# A nanobody against the LTD domain of IFB-1

The surface covered by this nanobody consists of a β-strand at the start of the target chain and several neighbouring loops. The target is the LTD domain of the intermediate filament protein IFB-1 from Caenorhabditis elegans. All structures and binding effects described here are computed, and none has been measured.

Target sequence: TKTTFQRSAKGNVTISECDPNGKFIKLENSHRNKDENVGEHKIRRKLDGRREIVYSIPANVVIKPGKNLTIYARDQGGINNPPESLVFDGENTWGIGANVVTSLVNKDGEERATHTQKT

Starting nanobody sequence: QVQLVESGGGLVQAGGSLRLSCAASGSISRLISMGWYRQAPGKQRELVAAITSGGGTNYGDFVKGRFTISRGNAKNTVYLQMNSLSVEDTAVYYCAALIRESPYIKTRYWGQGTQVTVSS

Backbone model:
């Protein structure tokens, strides 16, 4: 058996990793020299078509070129230290599933990046 | 195609130790990491330990220093040394290998699993 991970993005920010134990989601700015403001974007994470977790990124969070933003679930060892890290305080996990879609959605409702896990 | 062969599971008394082994074969030139996951009945599969091709390691929080992942002399082999086992460690342990297929696609291949049962 196998699990396939696929990512896509319309811009320079990707969802580069979703922790296998649900501890964090990582965003990456892949551009060599352009800042990317992800403030007020939402992370939407749908687990096995049944459960959805939604988190809104605070205003004015800017990921510098080549850098990451890691968004930890509550009690997973993270701290609120934007732009490097944030804590999703709604739950102690981002969840685990067999078929998981995680999306970055801007404030206008546009899906800017996805990360798909298929088993 | 990637094949993973696990060994080393079995029955052990609480407080005891086991060493799991896994060898990968097939299309492994783009190997990112190898590791171990476990799944107890009625629970979700969770990461136990992983080691990257560069030697970096990552452990599940429940390990608390009791388990050590290592890579064998052959780069396609990993071991999990499990010490101070308790009944909560009873699960099927799966070897896994993460392969980069393209800049946008990764695949985790799974072994068949090896049962670890810890008796009190």
């Amino acid at each position: 058996t196998k699990t396939t991970f696929q990512r896509s993005a319309k811009g320079n920010v990707t969802i580069s990793e979703c922790d296998p134990n649900g501890k964090f989601i990582k965003l990456e700015n892949s551009h060599r020299n352009k800042d990317e403001n992800v403030g007020e974007h939402k992370i939407r994470r749908k687990l096995d078509g049944r459960r959805e977790i939604v988190y809104s990124i605070p205003a004015n969070v800017v990921i510098k070129p080549g850098k990451n933003l890691t968004i930890y679930a509550r009690d997973q060892g993270g701290i609120n230290n934007p732009p490097e890290s944030l804590v999703f305080d709604g739950e102690n996990t981002w969840g685990i599933g067999a078929n998981v879609v995680t999306s970055l959605v801007n404030k206008d409702g546009e899906e800017r990046a996805t990360h798909t896990q298929k088993t | 195609q990637v094949q993973l062969v696990e060994s080393g599971g079995g029955l052990v008394q609480a407080g005891g130790s086991l060493r799991l082994s896994c060898a990968a074969s097939g299309s492994i030139s783009r190997l990112i990491s190898m590791g171990w996951y476990r799944q107890a009945p009625g629970k979700q599969r969770e990461l136990v330990a992983a080691i990257t091709s560069g030697g970096g390691t990552n452990y599940g929080d429940f390990v608390k220093g009791r388990f050590t992942i290592s890579r064998g002399n052959a780069k396609n082999t990993v071991y999990l040394q499990m010490n101070s086992l308790s009944v909560e460690d009873t699960a099927v342990y799966y070897c896994a290998a993460l392969i980069r297929e393209s800049p946008y696609i990764k695949t985790r291949y799974w072994g068949q699993g090896t049962q670890v049962t810890v008796s009190s």

Residues are numbered sequentially along each chain, not by an antibody scheme. In the starting model, the binder's CDR3 loop runs alongside the target strand. Binder residues Y104, K106 and R108 form main-chain hydrogen bonds with target R7, F5 and T3, respectively, and framework residue W110 continues the pairing to target T1. Between them, binder I105 rests against target Q6, while T107 and Y109 lie against target K2.

The binder's framework covers the loops: Y37 and L47 meet target P20, Q44 meets target I96, and D61 forms a salt bridge with target K23. Each variant is made from, and compared with, the best design so far, called the parent sequence.

## CDR3 opposite target F5, Q6 and R7

The first variant changes Y to Q at position 104 of the binder and is predicted to bind about as tightly as the parent sequence. Both residues make the same main-chain hydrogen bond with target R7, a bond that needs no aromatic ring. Elsewhere, the model loses the salt bridge from binder D61 to target K23 and the backbone bond from binder W110 to target T1, with no evident net cost. Y104 stays.

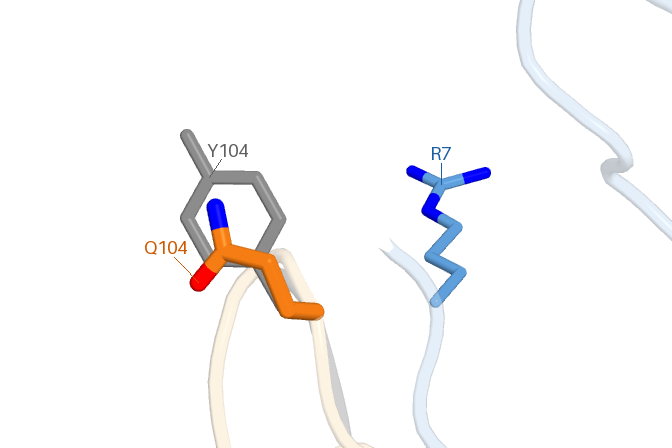
Y to Q at binder position 104 beside target R7, with the old side chain in gray, the new one in orange and the target in blue. The close-ups each come from a single predicted structure, whose polar contacts are dashed; the discussion ignores those that don't recur across predictions.

Mutating I to W at position 105 is expected to reduce affinity. Isoleucine touches target Q6, and tryptophan reaches both Q6 and T4. The wider contact does not explain the decline, although a bulky indole may be awkward to fit against these polar side chains. The mutation is dropped.

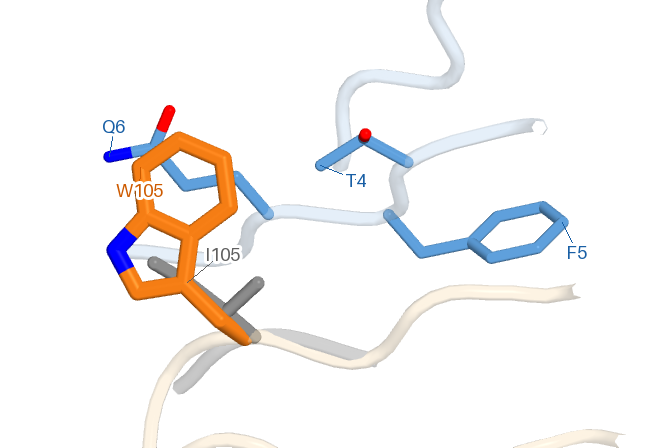
I to W at binder position 105, with target T4, F5 and Q6.

With K to M at position 106, the nanobody is predicted to bind much more weakly. The parent's lysine pairs with the backbone of target F5 and also lies against that residue. The variant cannot be placed reliably on the target, so its contacts are unknown. Methionine is similarly long and flexible but uncharged, which suggests that a polar tip matters here. K106 is retained.

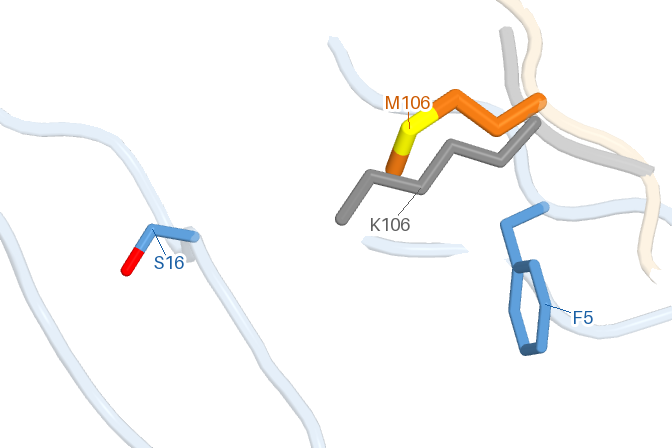
K to M at binder position 106, with target F5 and S16.

A variant carrying I to T at position 105 is slightly superior by the score. Threonine touches target Q6 just as isoleucine does. It keeps the β-branched shape that favors an extended strand, and its smaller size and hydroxyl group may better suit a glutamine neighbour, though no new hydrogen bond appears. T105 enters the parent sequence.

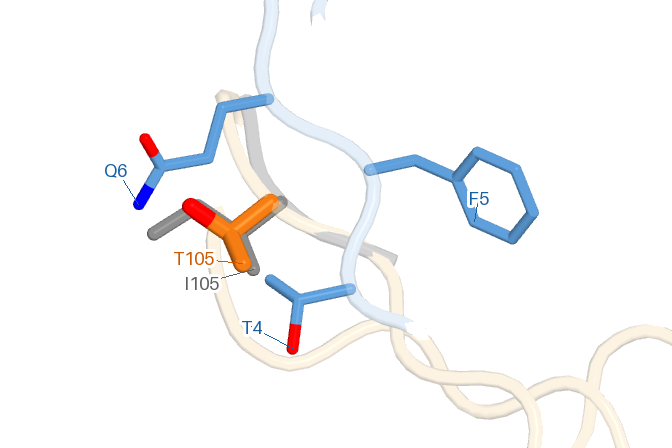
I to T at binder position 105, with target T4, F5 and Q6.

Changing K to Y at position 106 is expected to reduce affinity sharply. Where lysine bonds to and leans on target F5, tyrosine yields no dependable model of the complex. As with methionine, a largely hydrophobic side chain has replaced a charged one in the middle of the paired strand, which may be the shared cause. The parent sequence is unchanged.

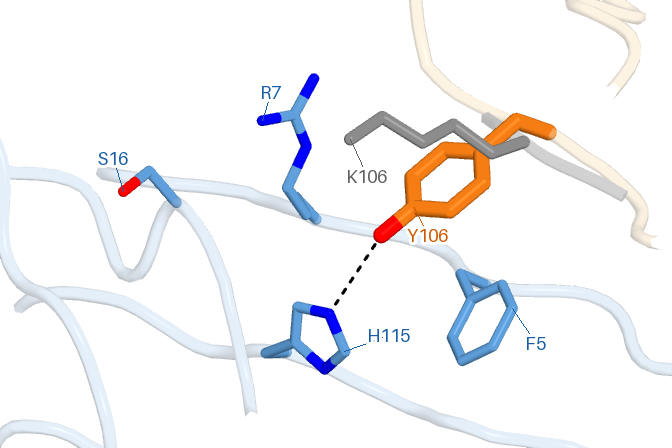
K to Y at binder position 106, with target F5, R7, S16 and H115.

## Along the target strand from K2 to R7

The next variant combines Y to W at position 104, R to L at position 108 and Y to W at position 109, and it is predicted to bind more tightly. The contacts are the same before and after. Binder W104 keeps the main-chain bond to target R7, L108 pairs with target T3 and lies against F5, and W109 covers target K2.

Leucine is a plausible partner for the hydrophobic ring of F5, and removing an arginine may ease the approach to a strand that carries the positive K2 and R7. Because the mutations arrive together, however, none can be given the credit alone. All three are carried forward.

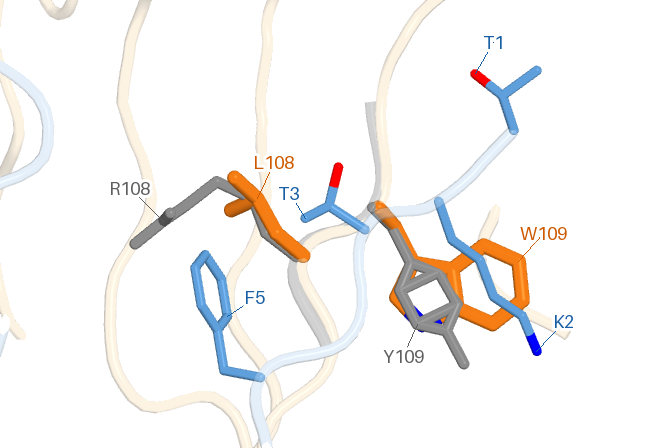
R to L at binder position 108 and Y to W at position 109, with target T1, K2, T3 and F5.

On this background, K to E at position 106 is expected to enhance affinity slightly. Glutamate preserves the backbone bond to target F5, gives up lysine's packing against that residue, and forms a salt bridge with target R7. Binder T105 also loses its contact with target Q6. The new charge pairing probably helps, and the lost packing may be why the gain is small. E106 joins the parent sequence.

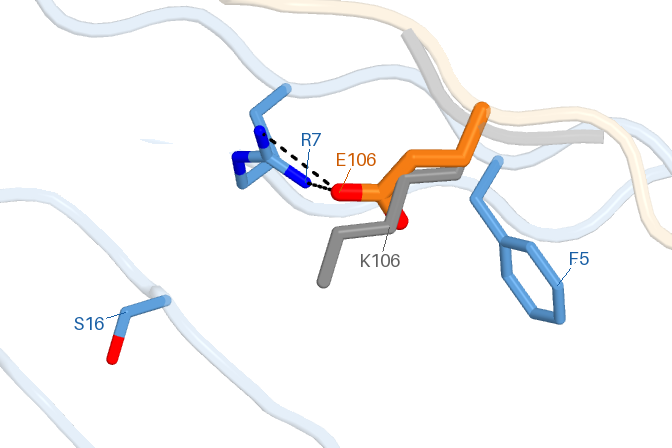
K to E at binder position 106, with target F5, R7 and S16.

Together, W to G at position 104, T to S at position 107 and W to Y at position 109 give a variant that is far inferior by the score. Locally, little is lost: G104 still bonds to the backbone of target R7, S107 and Y109 still touch target K2, and S107 adds a hydrogen bond to target T4.

The framework contacts shift, however. Binder Y37 leaves target P20, Q44 loses both its hydrogen bond and its packing with target I96, and Q44 and R45 meet target N21 instead. Glycine and serine favor a strand less than the residues they replace, so a looser CDR3 may alter how the whole nanobody sits. This variant cannot separate the three mutations, and it is discarded.

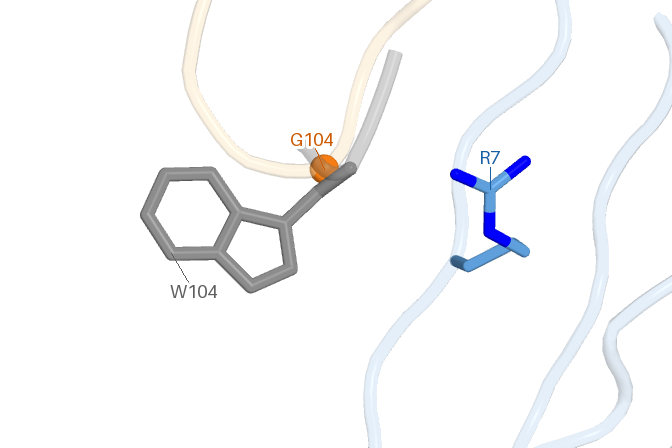
W to G at binder position 104, with target R7.

## The contact with target K2

Taken alone, W to Y at position 109 leaves predicted affinity essentially unchanged. Either ring lies against target K2, as aromatic groups often do with lysine, and binder T107 gains a contact with target T4. This suggests that the large decline in the preceding variant involves G104, S107 or the combination of mutations. The parent sequence keeps W109.

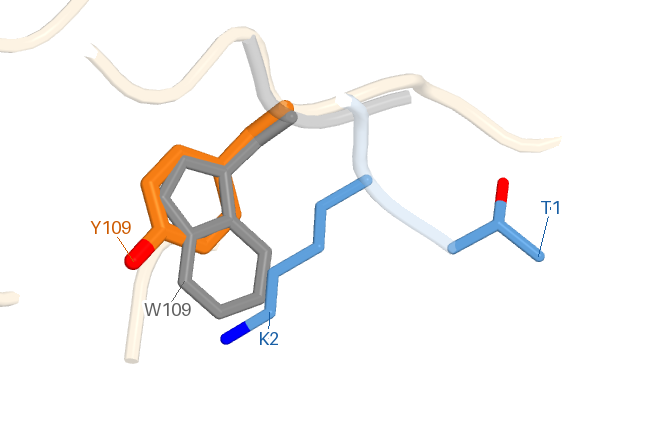
W to Y at binder position 109, with target T1 and K2.

The variant with W to R at position 109 is predicted to bind more weakly. In place of a ring resting on target K2, it puts a positive charge near that lysine's own. Binder L108 also loses contact with target F5, and W110 loses its backbone bond to target T1. Repulsion that loosens this end of the pairing is a likely explanation, consistent with the tolerance of both neutral aromatic residues. The mutation is not kept.

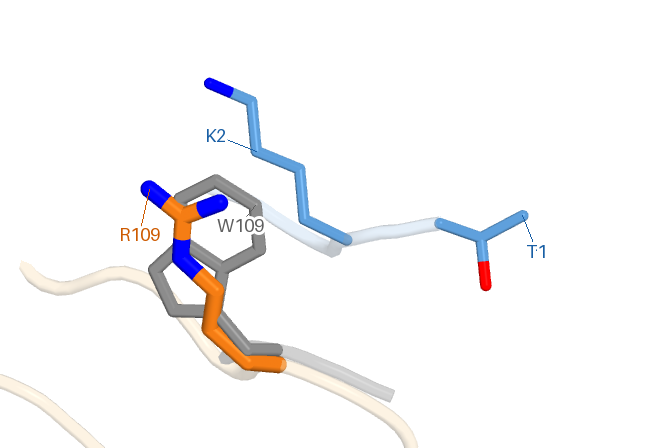
W to R at binder position 109, with target T1 and K2.

## Around target R7

Mutation of R to P at position 100 is expected to reduce affinity. The parent's arginine sits near target R7, which is also positive, whereas proline makes no consistent contact with the target. Removing that charge might be expected to help, so the contacts do not account for the result. Proline restricts the backbone and lacks an amide hydrogen, and it may distort CDR3. R100 remains.

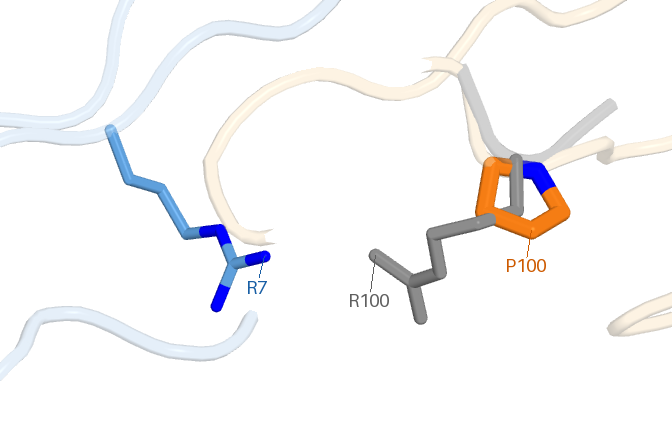
R to P at binder position 100, with target R7.

Much weaker binding is predicted for E to Y at position 106. Tyrosine keeps the main-chain bond to target F5, rests against that residue and forms a hydrogen bond with target H115, while binder Q44 gains a bond to the backbone of target G97. Against these gains, the salt bridge to target R7 disappears, along with the bond from binder P103 to R7 and the contact between binder L108 and F5.

The ring may disturb its neighbours at the centre of the interface. Since tyrosine also fares badly in place of lysine, the lost salt bridge is unlikely to be the whole cause. E106 stays.

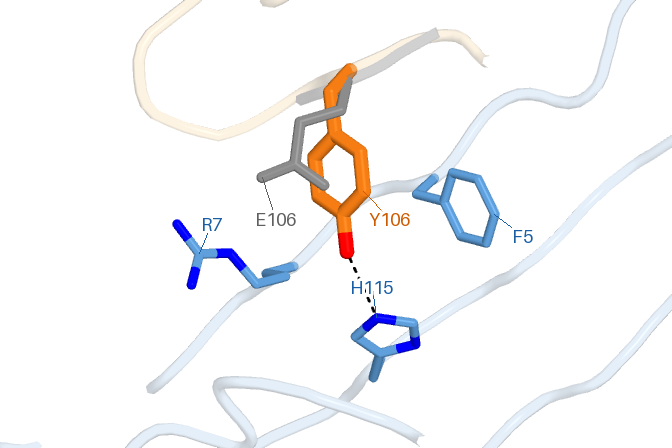
E to Y at binder position 106, with target F5, R7 and H115.

Changing W to Y at position 104 gives a variant that is about level with the parent sequence by the score. The backbone bond to target R7 persists, binder T105 regains contact with target Q6, and binder Y37 loses contact with target P20. Tryptophan thus appears to offer little over tyrosine here, and the parent sequence is left as it is.

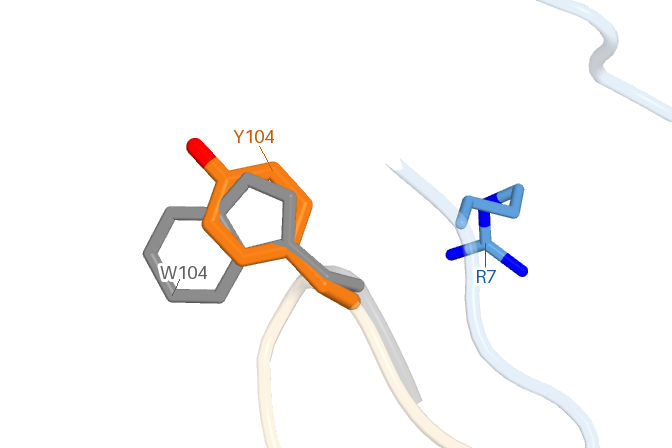
W to Y at binder position 104, with target R7.

No appreciable change in affinity is expected from R to Y at position 100. The positive charge near target R7 is gone, but tyrosine finds no lasting contact of its own. Again binder T105 touches target Q6 and binder Y37 leaves target P20. Arginine seems neither essential nor very costly here, which supports the inference that proline's penalty comes from its backbone. The mutation is not carried forward.

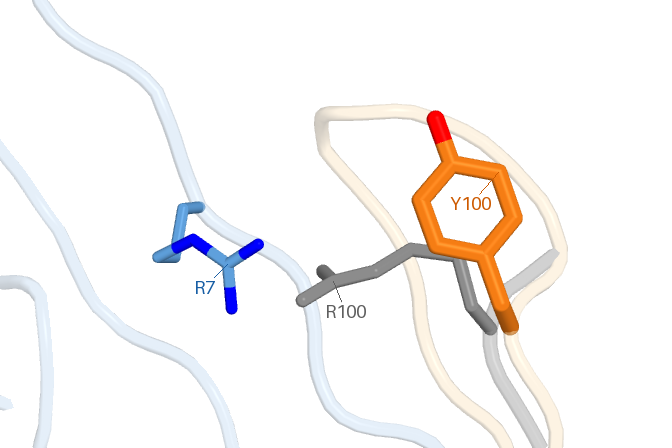
R to Y at binder position 100, with target R7.

## The whole interface

The best design carries five mutations: Y to W at position 104, I to T at position 105, K to E at position 106, R to L at position 108 and Y to W at position 109. It is predicted to bind far more tightly than the starting nanobody, and its interface is modelled with confidence.

Final nanobody sequence: QVQLVESGGGLVQAGGSLRLSCAASGSISRLISMGWYRQAPGKQRELVAAITSGGGTNYGDFVKGRFTISRGNAKNTVYLQMNSLSVEDTAVYYCAALIRESPWTETLWWGQGTQVTVSS

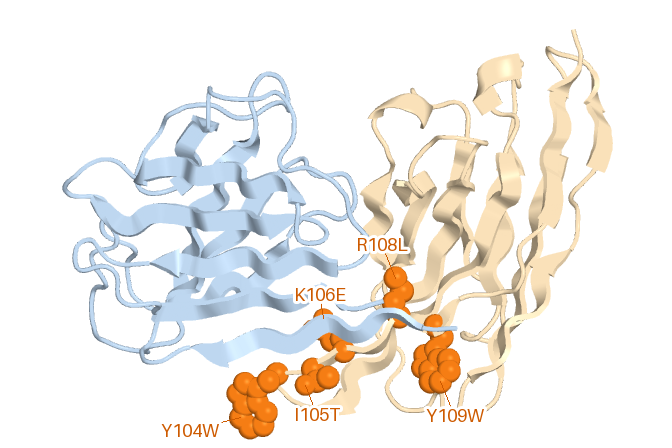
The final complex, with the target in pale blue, the binder in pale orange and the side chains that differ from the start as orange spheres.

The predictions favor a binder that pairs its backbone with target R7, F5, T3 and T1 through positions 104, 106, 108 and 110. Binder L98 also touches target F5, and framework residues Y37, Q44, L47 and D61 cover the target loops at P20, N21, K23 and I96, although these binder residues are never varied.

Among side chains, position 106 is the most sensitive of those tested. A charged residue is favored there, with a slight preference for glutamate, which can pair with target R7. Position 105 does best with a small β-branched residue, threonine narrowly ahead of isoleucine, and position 109 with an aromatic ring against target K2. Position 104 accepts tryptophan, tyrosine or, in the starting background, glutamine. Leucine at 108, against target F5, is a plausible contributor because its two companion mutations can each be reversed at little cost, but it is never tested alone.

The predictions disfavor methionine or tyrosine at 106, tryptophan at 105, a positive charge at 109 and proline at 100. They also argue for caution with glycine at 104 combined with serine at 107. Overall, they favor side chains that appear to preserve the paired strand and complement its charges, while added contacts alone do not reliably improve predicted affinity.